# A helical minibinder against an Ammonifex thiophilus nucleotidyltransferase family protein

The starting design was a 63-residue minibinder that laid two helices against its target, a nucleotidyltransferase family protein from Ammonifex thiophilus. All structures and binding effects described here were computed, not measured.

Target sequence: MYHDEIVERSWRTLLELRKRYDFVLIGGWAAWVYTQKEKSKDIDIVVDFPELAKMRRELFPSRNGRLKRYEVNVDGFDVDIYVPYFSTTLFLPPEFVIRNAVLRGGFRVPEVEVLFLLKYGAWKERKQSLKGEKDYRDLLSLAPLVDRERLMRLVREHGKAGAPEIARDISTLLKYPGHPPKGRRPRCPKL

Starting design: QSLEQKIQLLEAFLRQLQRDLKIREREARNSGHGNEEEEEEIKDLKQEIKQVKKMIKKLRAAQ

Here is the predicted structure of the unmutated complex.
């Protein structure tokens, strides 16, 4: 099966999930919603407890204690499910992601700065993998869309002892050609 | 989803979490030594149970 057919099937699966469940879309598909650059195979979502309870009854997801998330395969695609108070591996707490969600392209997604930091956290965890390479490409594609001052504020508020290193990493990522001048907000592509 | 439907879903989820916790605590006692990963999972389940109970209480008060 060609790559384009696989990501198109993943997209259709995501659309079916949207019909049934209330979630915040994160990860590669959320990046694609903003950038229109690179589609995703995996589906990553954040849900609150009532929706998780509904999904557990209907889809029977597995609990992954090591990665602190729930997981289910839907139509051949991995769906990773992050929830408040359990999923502490995300760079930003799931409860913050839920509160910070906006509507874009028919999905609830994080604001672009929040999504950038979630992708940054994933990239740092898996740099030396094929998934890490895609994370890096997604970060470069998101970089022109973020507000630098808002992003650095979030890093200071949530980065803990690691905030200086994170700020340096992000400064390097934001030097990518095409990043808008300081103080301007880039226009996001329409979907 | 109605408020009652949300409460019923959460109550079923709570029972599942409580069963999972009992199993893990029993296994930890039977081994005689907890490992760090198992102790973390027990802690996570207890926190999840606490938060689900809190949400059920709030939703019932709103009925």
């Amino acid at each position: 099966m060609y790559h384009d057919e696989i990501v198109e099937r993943s997209w259709r699966t995501l659309l079916e999930l949207r019909k049934r469940y209330d979630f915040v879309l994160i990860g590669g598909w959320a990046a694609w919603v903003y950038t229109q650059k690179e589609k995703s195979k995996d589906i990553d979502i954040v849900v609150d407890f009532p929706e998780l309870a509904k999904m557990r009854r209907e889809l029977f997801p597995s609990r992954n204690g090591r990665l602190k998330r729930y997981e289910v395969n839907v139509d051949g695609f991995d769906v990773d499910i992050y929830v408040p108070y359990f999923s502490t591996t995300l760079f930003l707490p799931p409860e913050f992601v839920i509160r910070n969600a906006v509507l874009r392209g028919g999905f609830r997604v994080p604001e672009v700065e929040v999504l950038f930091l979630l992708k940054y956290g994933a990239w740092k965890e898996r740099k030396q993998s094929l998934k890490g390479e895609k994370d890096y490409r997604d970060l470069l594609s998101l970089a022109p869309l973020v507000d630098r001052e808002r992003l650095m504020r979030l890093v200071r508020e949530h980065g803990k002892a690691g905030a200086p290193e994170i700020a340096r990493d992000i400064s390097t990522l934001l030097k990518y050609p095409g990043h808008p001048p300081k103080g301007r907000r880039p226009r996001c592509p329409k979907l | 989803q109605s408020l009652e439907q949300k409460i019923q879903l959460l109550e079923a989820f709570l029972r599942q979490l409580q069963r999972d916790l009992k199993i893990r605590e029993r296994e930890a006692r039977n081994s005689g030594h907890g490992n760090e990963e198992e102790e973390e999972e027990i802690k996570d389940l207890k926190q999840e149970i606490k938060q689900v109970k809190k949400m059920i209480k709030k939703l019932r008060a709103a009925q």

On the binder's first helix, Leu9, Leu10, Phe13 and Gln16 covered the target's helical stretch from Phe49 to Arg57. On the second, Glu48, Gln51, Val52 and Met55 gathered around target Phe49, while the binder's Glu40, Glu41, Asp44 and Glu48 formed salt bridges to target Arg63 or Lys68. Each design below was made from the baseline, the best binder up to that point.

## Design 1

Changing leucine 9 to glutamate was predicted to loosen binding. Leu9 had rested against target Ala53, Lys54 and Arg57. Glutamate kept the Lys54 contact and paired with Arg57 but left Ala53, suggesting that the salt bridge did not repay the lost nonpolar packing.

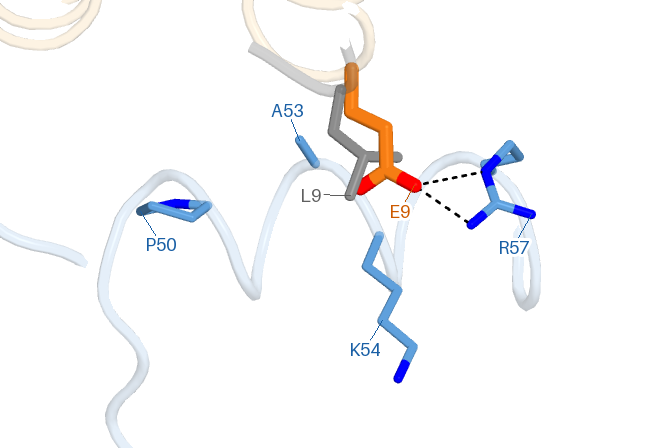
Leucine 9 (old, gray) to glutamate (new, orange), with target Pro50, Ala53, Lys54 and Arg57 (blue). Dashes in these pictures mark polar contacts in a single prediction; the text follows the consensus of the predictions, so the two can differ.

## Design 2

Relative to the baseline, lysine 6 to glutamate with glutamine 51 to glutamate made the modelled interaction far weaker. Glu6 touched target Pro50 more fully, and Glu51 stayed against target Phe49 and Tyr85. Negative charge beside these rings may have been costly, but neither substitution was isolated.

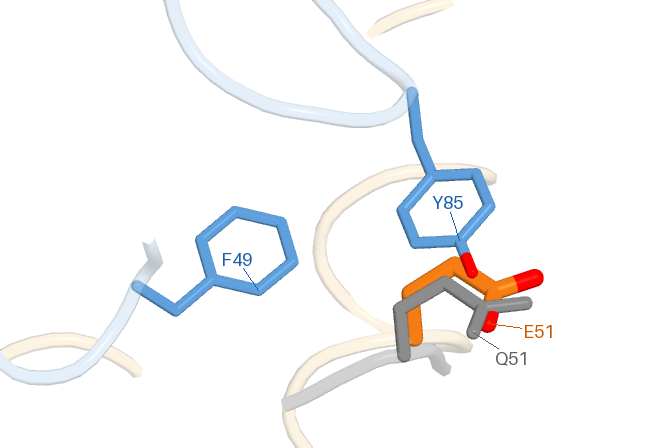
Glutamine 51 to glutamate, with target Phe49 and Tyr85.

## Design 3

Glutamate 48 to tryptophan gave a far looser predicted binder. Glu48 had touched target Phe49 and Phe86, paired with Arg63 and hydrogen-bonded to Tyr70. The variant could not be placed reliably, perhaps because the indole was too bulky.

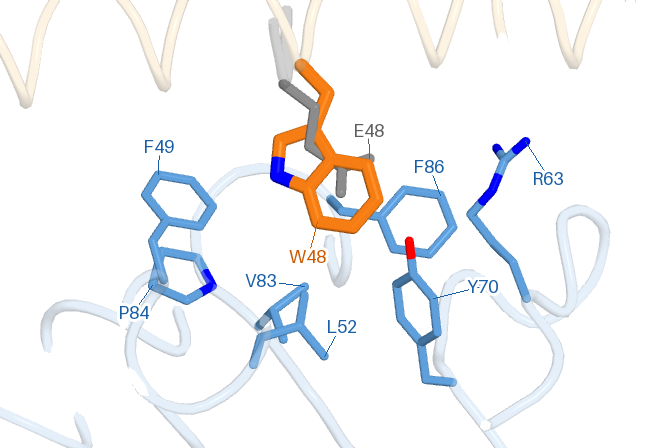
Glutamate 48 to tryptophan, with target Phe49, Arg63, Tyr70 and Phe86.

## Design 4

The substitutions were glutamate 48 to phenylalanine and glutamine 51 to serine. Predicted binding was severely impaired, and no dependable pose emerged. A rigid ring may have crowded target Phe49 and Phe86, or serine may have been too short to reach target Tyr85.

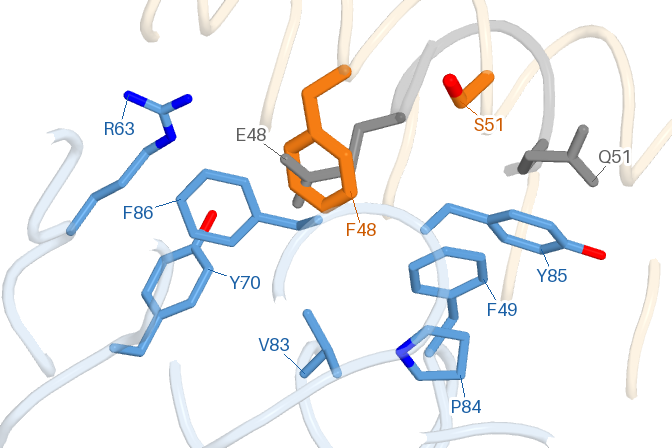
Glutamate 48 to phenylalanine and glutamine 51 to serine, with target Phe49, Arg63, Tyr85 and Phe86.

## Design 5

By the model's reckoning, leucine 9 to glutamine with leucine 17 to glutamate made a weaker binder. Gln9 only grazed the target helix that leucine had covered, while position 17 remained peripheral. Binder Asp20 gained a salt bridge to target Arg56, but binder Leu45 left target Arg63. Lost packing plausibly outweighed the gain.

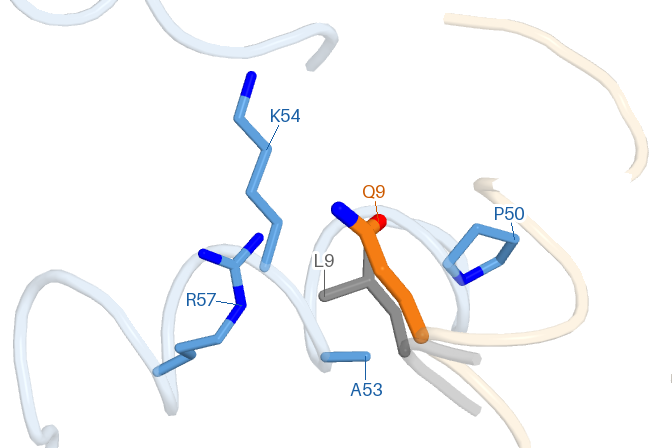
Leucine 9 to glutamine, with target Pro50, Ala53, Lys54 and Arg57.

## Design 6

With leucine 10 to alanine, the binder was predicted to hold far more loosely. Leu10 had nestled against target Phe49 and Pro50, and the variant had no reliable placement. A methyl group probably could not cover that hydrophobic patch.

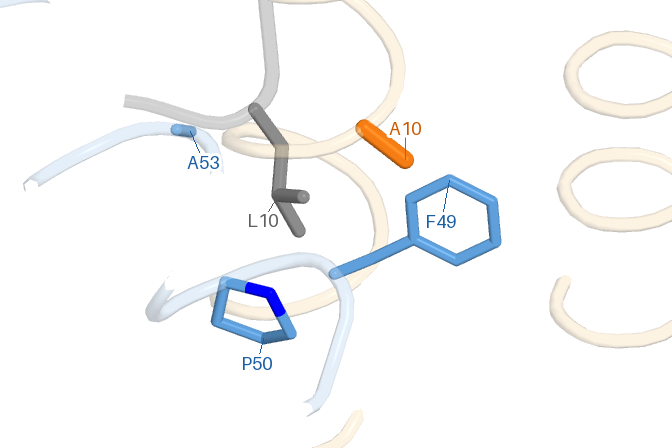
Leucine 10 to alanine, with target Phe49, Pro50 and Ala53.

## Design 7

Compared with the baseline, glutamate 41 to arginine made the computed interaction much weaker. Glu41 had formed a salt bridge with target Arg63. Reversing the charge likely introduced repulsion, though the pose was too uncertain to show it.

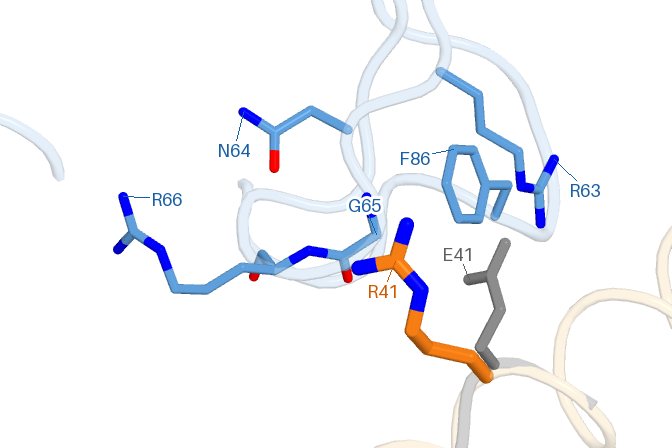
Glutamate 41 to arginine, laid onto the earlier pose, with target Arg63, Asn64, Gly65 and Arg66.

## Design 8

Phenylalanine 13 to methionine and glutamine 51 to arginine together gave a far looser predicted binder. Met13 kept target Leu52, Ala53 and Arg56 and added Phe49, while Arg51 still met target Phe49 and Tyr85. These contacts did not explain the loss.

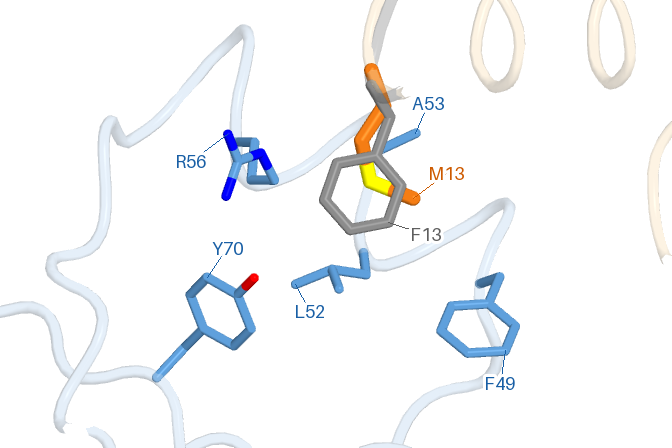
Phenylalanine 13 to methionine, with target Phe49, Leu52, Ala53 and Arg56.

## Design 9

This design changed leucine 45 to tyrosine and glutamate 48 to aspartate. Predicted binding fell sharply. Tyr45 stayed on target Arg63, and the shorter aspartate paired with target Arg63 and Lys68 but lost Phe49 and Tyr70. The binder shifted, moving its Leu9 from target Ala53, Lys54 and Arg57 to Pro50, apparently a poorer fit.

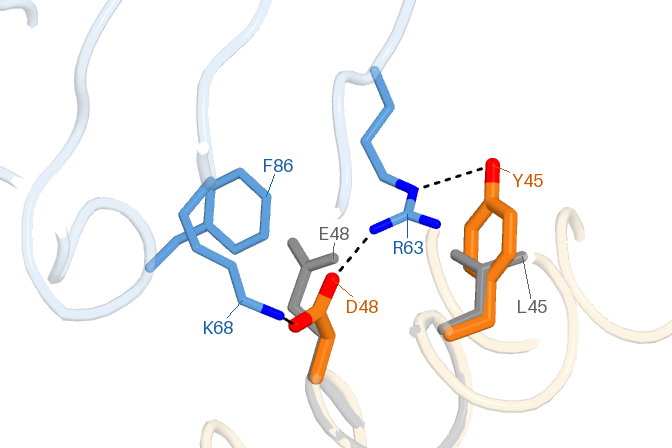
Leucine 45 to tyrosine and glutamate 48 to aspartate, with target Arg63, Lys68 and Phe86 and the old binder laid onto the new pose.

## Design 10

The model rated glutamine 16 to alanine with glutamine 51 to glutamate a far weaker binder. Ala16 lost target Arg56, and Glu51 traded target Phe49 and Tyr85 for a salt bridge to Arg63 as the pose shifted. Glu51, shared with design 2, was a suspect, though never tested alone.

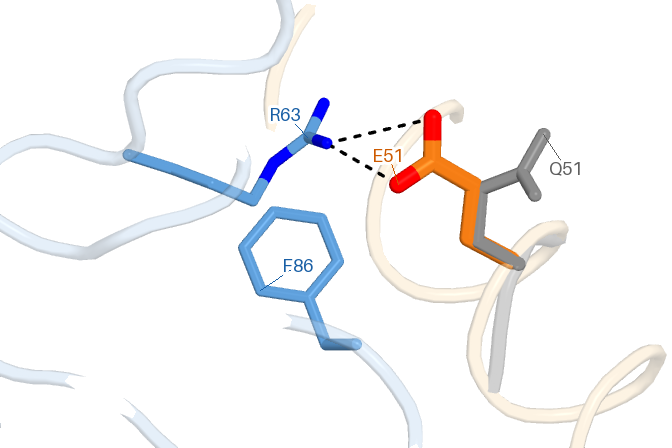
Glutamine 51 to glutamate, with target Arg63 and Phe86 and the old binder laid onto the new pose.

## Design 11

Phenylalanine 13 to methionine alone was predicted to tighten binding, and this design became the baseline. Met13 retained target Leu52, Ala53 and Arg56 and also reached Phe49, probably helped by its flexibility. Binder Gln16 gained a hydrogen bond to target Arg56. The result pointed to Arg51 as the liability in design 8.

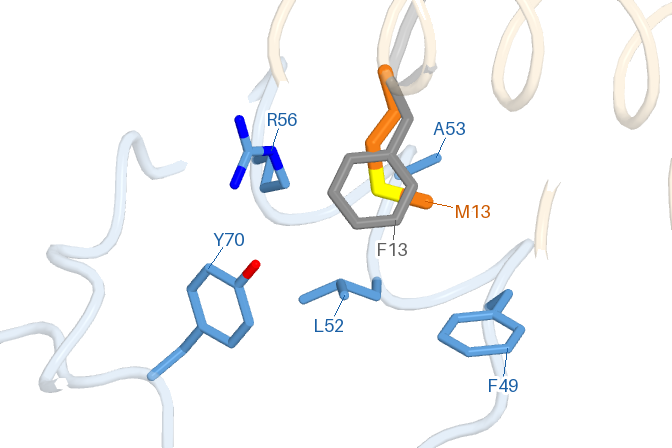
Phenylalanine 13 to methionine, with target Phe49, Leu52, Ala53 and Arg56.

## Design 12

Relative to the baseline, alanine 12 to leucine with glutamate 48 to methionine made the predicted interaction stronger. Ala12 had made no lasting contact, whereas Leu12 reached target Ala53 and Arg57. Met48 gave up polar bonds to target Arg63 and Tyr70 and lay against Phe49 and Phe86. Binder Gln16 gained a hydrogen bond to the backbone of target Ala53. Broader hydrophobic coverage likely helped, although the two contributions could not be separated. Both substitutions joined Met13 in the baseline.

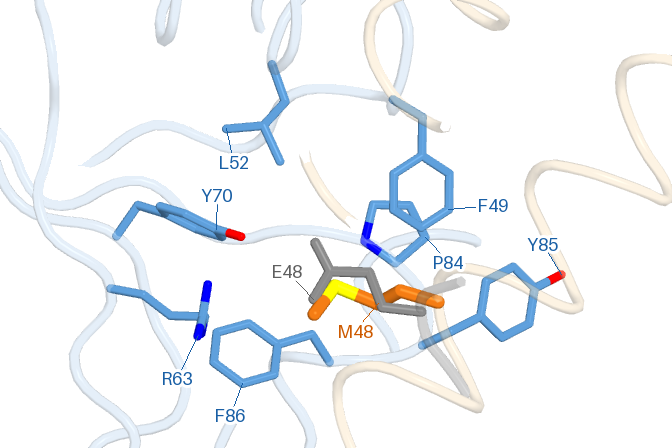
Glutamate 48 to methionine, with target Phe49, Arg63, Tyr70 and Phe86.

## Design 13

Leucine 10 to tyrosine with glutamine 16 to phenylalanine gave a binder predicted to be about as tight as the baseline, which was retained. Tyr10 kept target Phe49 and Pro50 and hydrogen-bonded to target Asp48. Phe16 reached target Arg57 but lost the backbone hydrogen bond. Gains and losses may have cancelled.

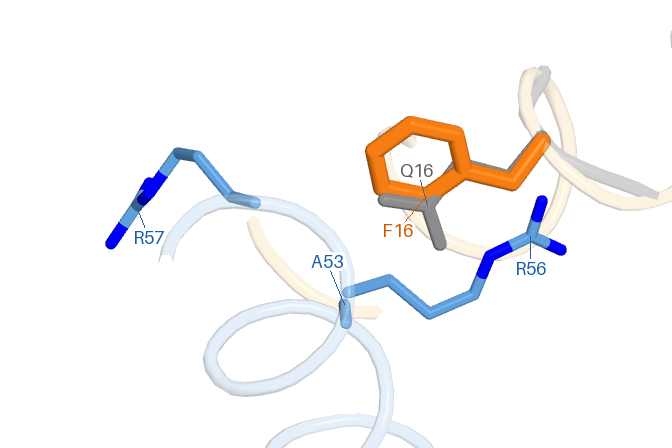
Glutamine 16 to phenylalanine, with target Ala53, Arg56 and Arg57.

## Design 14

The substitutions were methionine 13 to isoleucine and glutamine 51 to methionine. Predicted binding was essentially unchanged, and neither was kept. Ile13 still met target Phe49, Leu52 and Ala53, and Met51 still met target Tyr85, so these uncharged replacements seemed to do the same jobs.

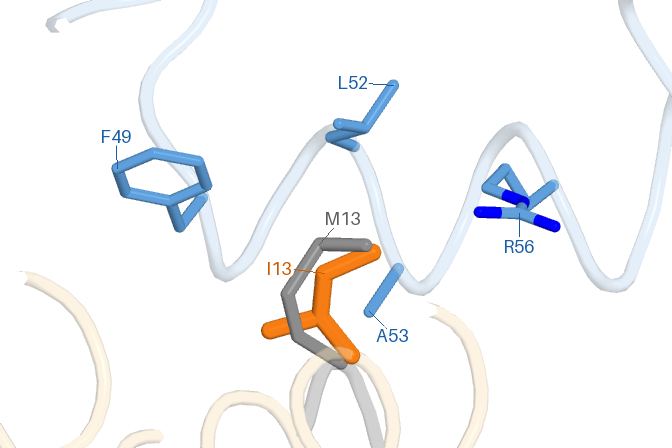
Methionine 13 to isoleucine, with target Phe49, Leu52, Ala53 and Arg56.

## Design 15

By the model's estimate, aspartate 20 to methionine with valine 52 to lysine made a far weaker binder. Asp20 had bridged target Arg56 and Arg63, and Val52 had touched target Phe49. No trustworthy pose remained. The lost salt bridges, a charge beside Phe49, or both could have been responsible.

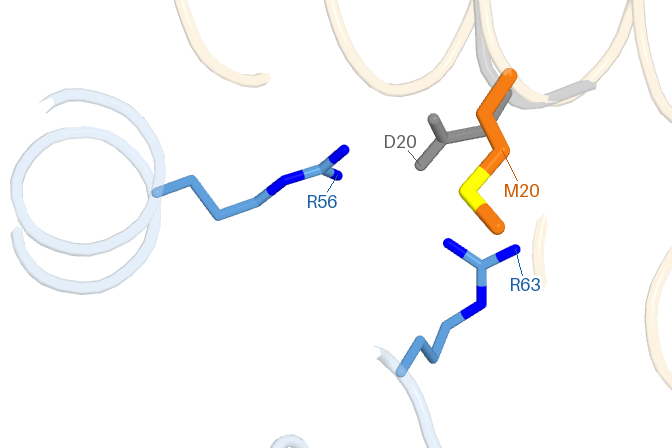
Aspartate 20 to methionine, laid onto the earlier pose, with target Arg56 and Arg63.

## Design 16

With leucine 12 to serine and glutamine 47 to tryptophan, predicted binding was much looser. Trp47 made fuller contact with target Tyr85, but Ser12 lost target Ala53 and only brushed Arg57. Binder Gln16 also let go of Ala53. Uncovering the target helix may have been the main cost.

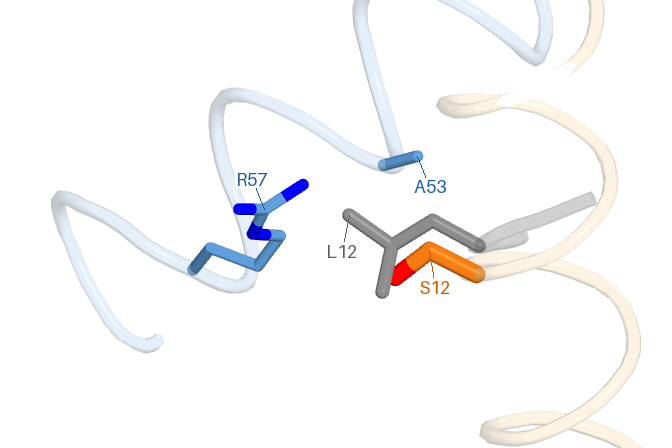
Leucine 12 to serine, with target Ala53 and Arg57.

## Design 17

Against the baseline, leucine 12 to serine with methionine 55 to glutamine made the computed interaction far weaker. Ser12 exchanged leucine's packing for a hydrogen bond to target Arg56, while Gln55 kept target Phe49 and hydrogen-bonded to target Asp48. Binder Gln16 again lost target Ala53. The two Ser12 designs suggested, without isolating it, that Leu12 mattered.

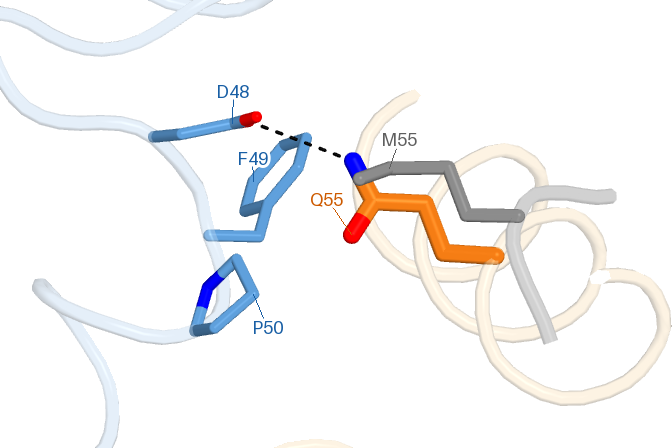
Methionine 55 to glutamine, with target Asp48, Phe49 and Pro50.

## The final design and the target's preferences

Design 12 was the best overall and was predicted to bind far more strongly than the start. It carried alanine 12 to leucine, phenylalanine 13 to methionine and glutamate 48 to methionine.

Final design: QSLEQKIQLLELMLRQLQRDLKIREREARNSGHGNEEEEEEIKDLKQMIKQVKKMIKKLRAAQ

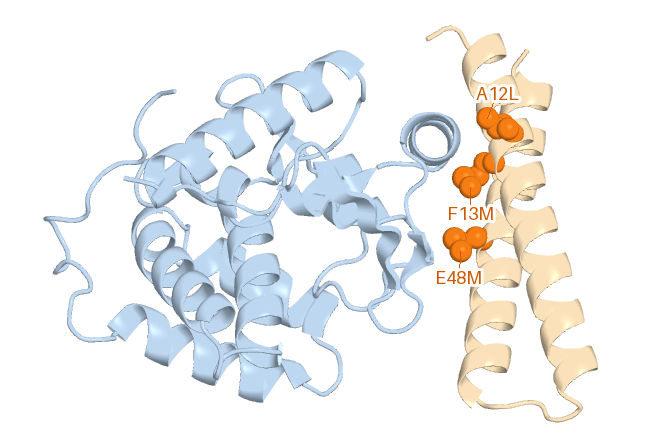
The final complex, with the target pale blue, the binder pale orange and the substituted side chains as orange spheres.

The predictions favored hydrophobic cover for target Phe49, supplied by binder Leu10, Met13, Met48, Val52 and Met55, with Leu9 and Leu12 extending it along the target helix. Tyrosine at 10 and isoleucine at 13 appeared tolerable in the pairs tested. Position 51, against target Tyr85, suited uncharged glutamine or methionine. Around this core, the favored design kept acids at 20, 40, 41 and 44 to meet target Arg56, Arg63 and Lys68.

Predicted binding suffered in designs with small or polar replacements for Leu9 or Leu12, alanine at 10, arginine at 41, an aromatic ring or aspartate at 48, or a charge at 51 or 52, although many of these were seen only in pairs. New salt bridges and hydrogen bonds generally did not appear to compensate for lost hydrophobic packing.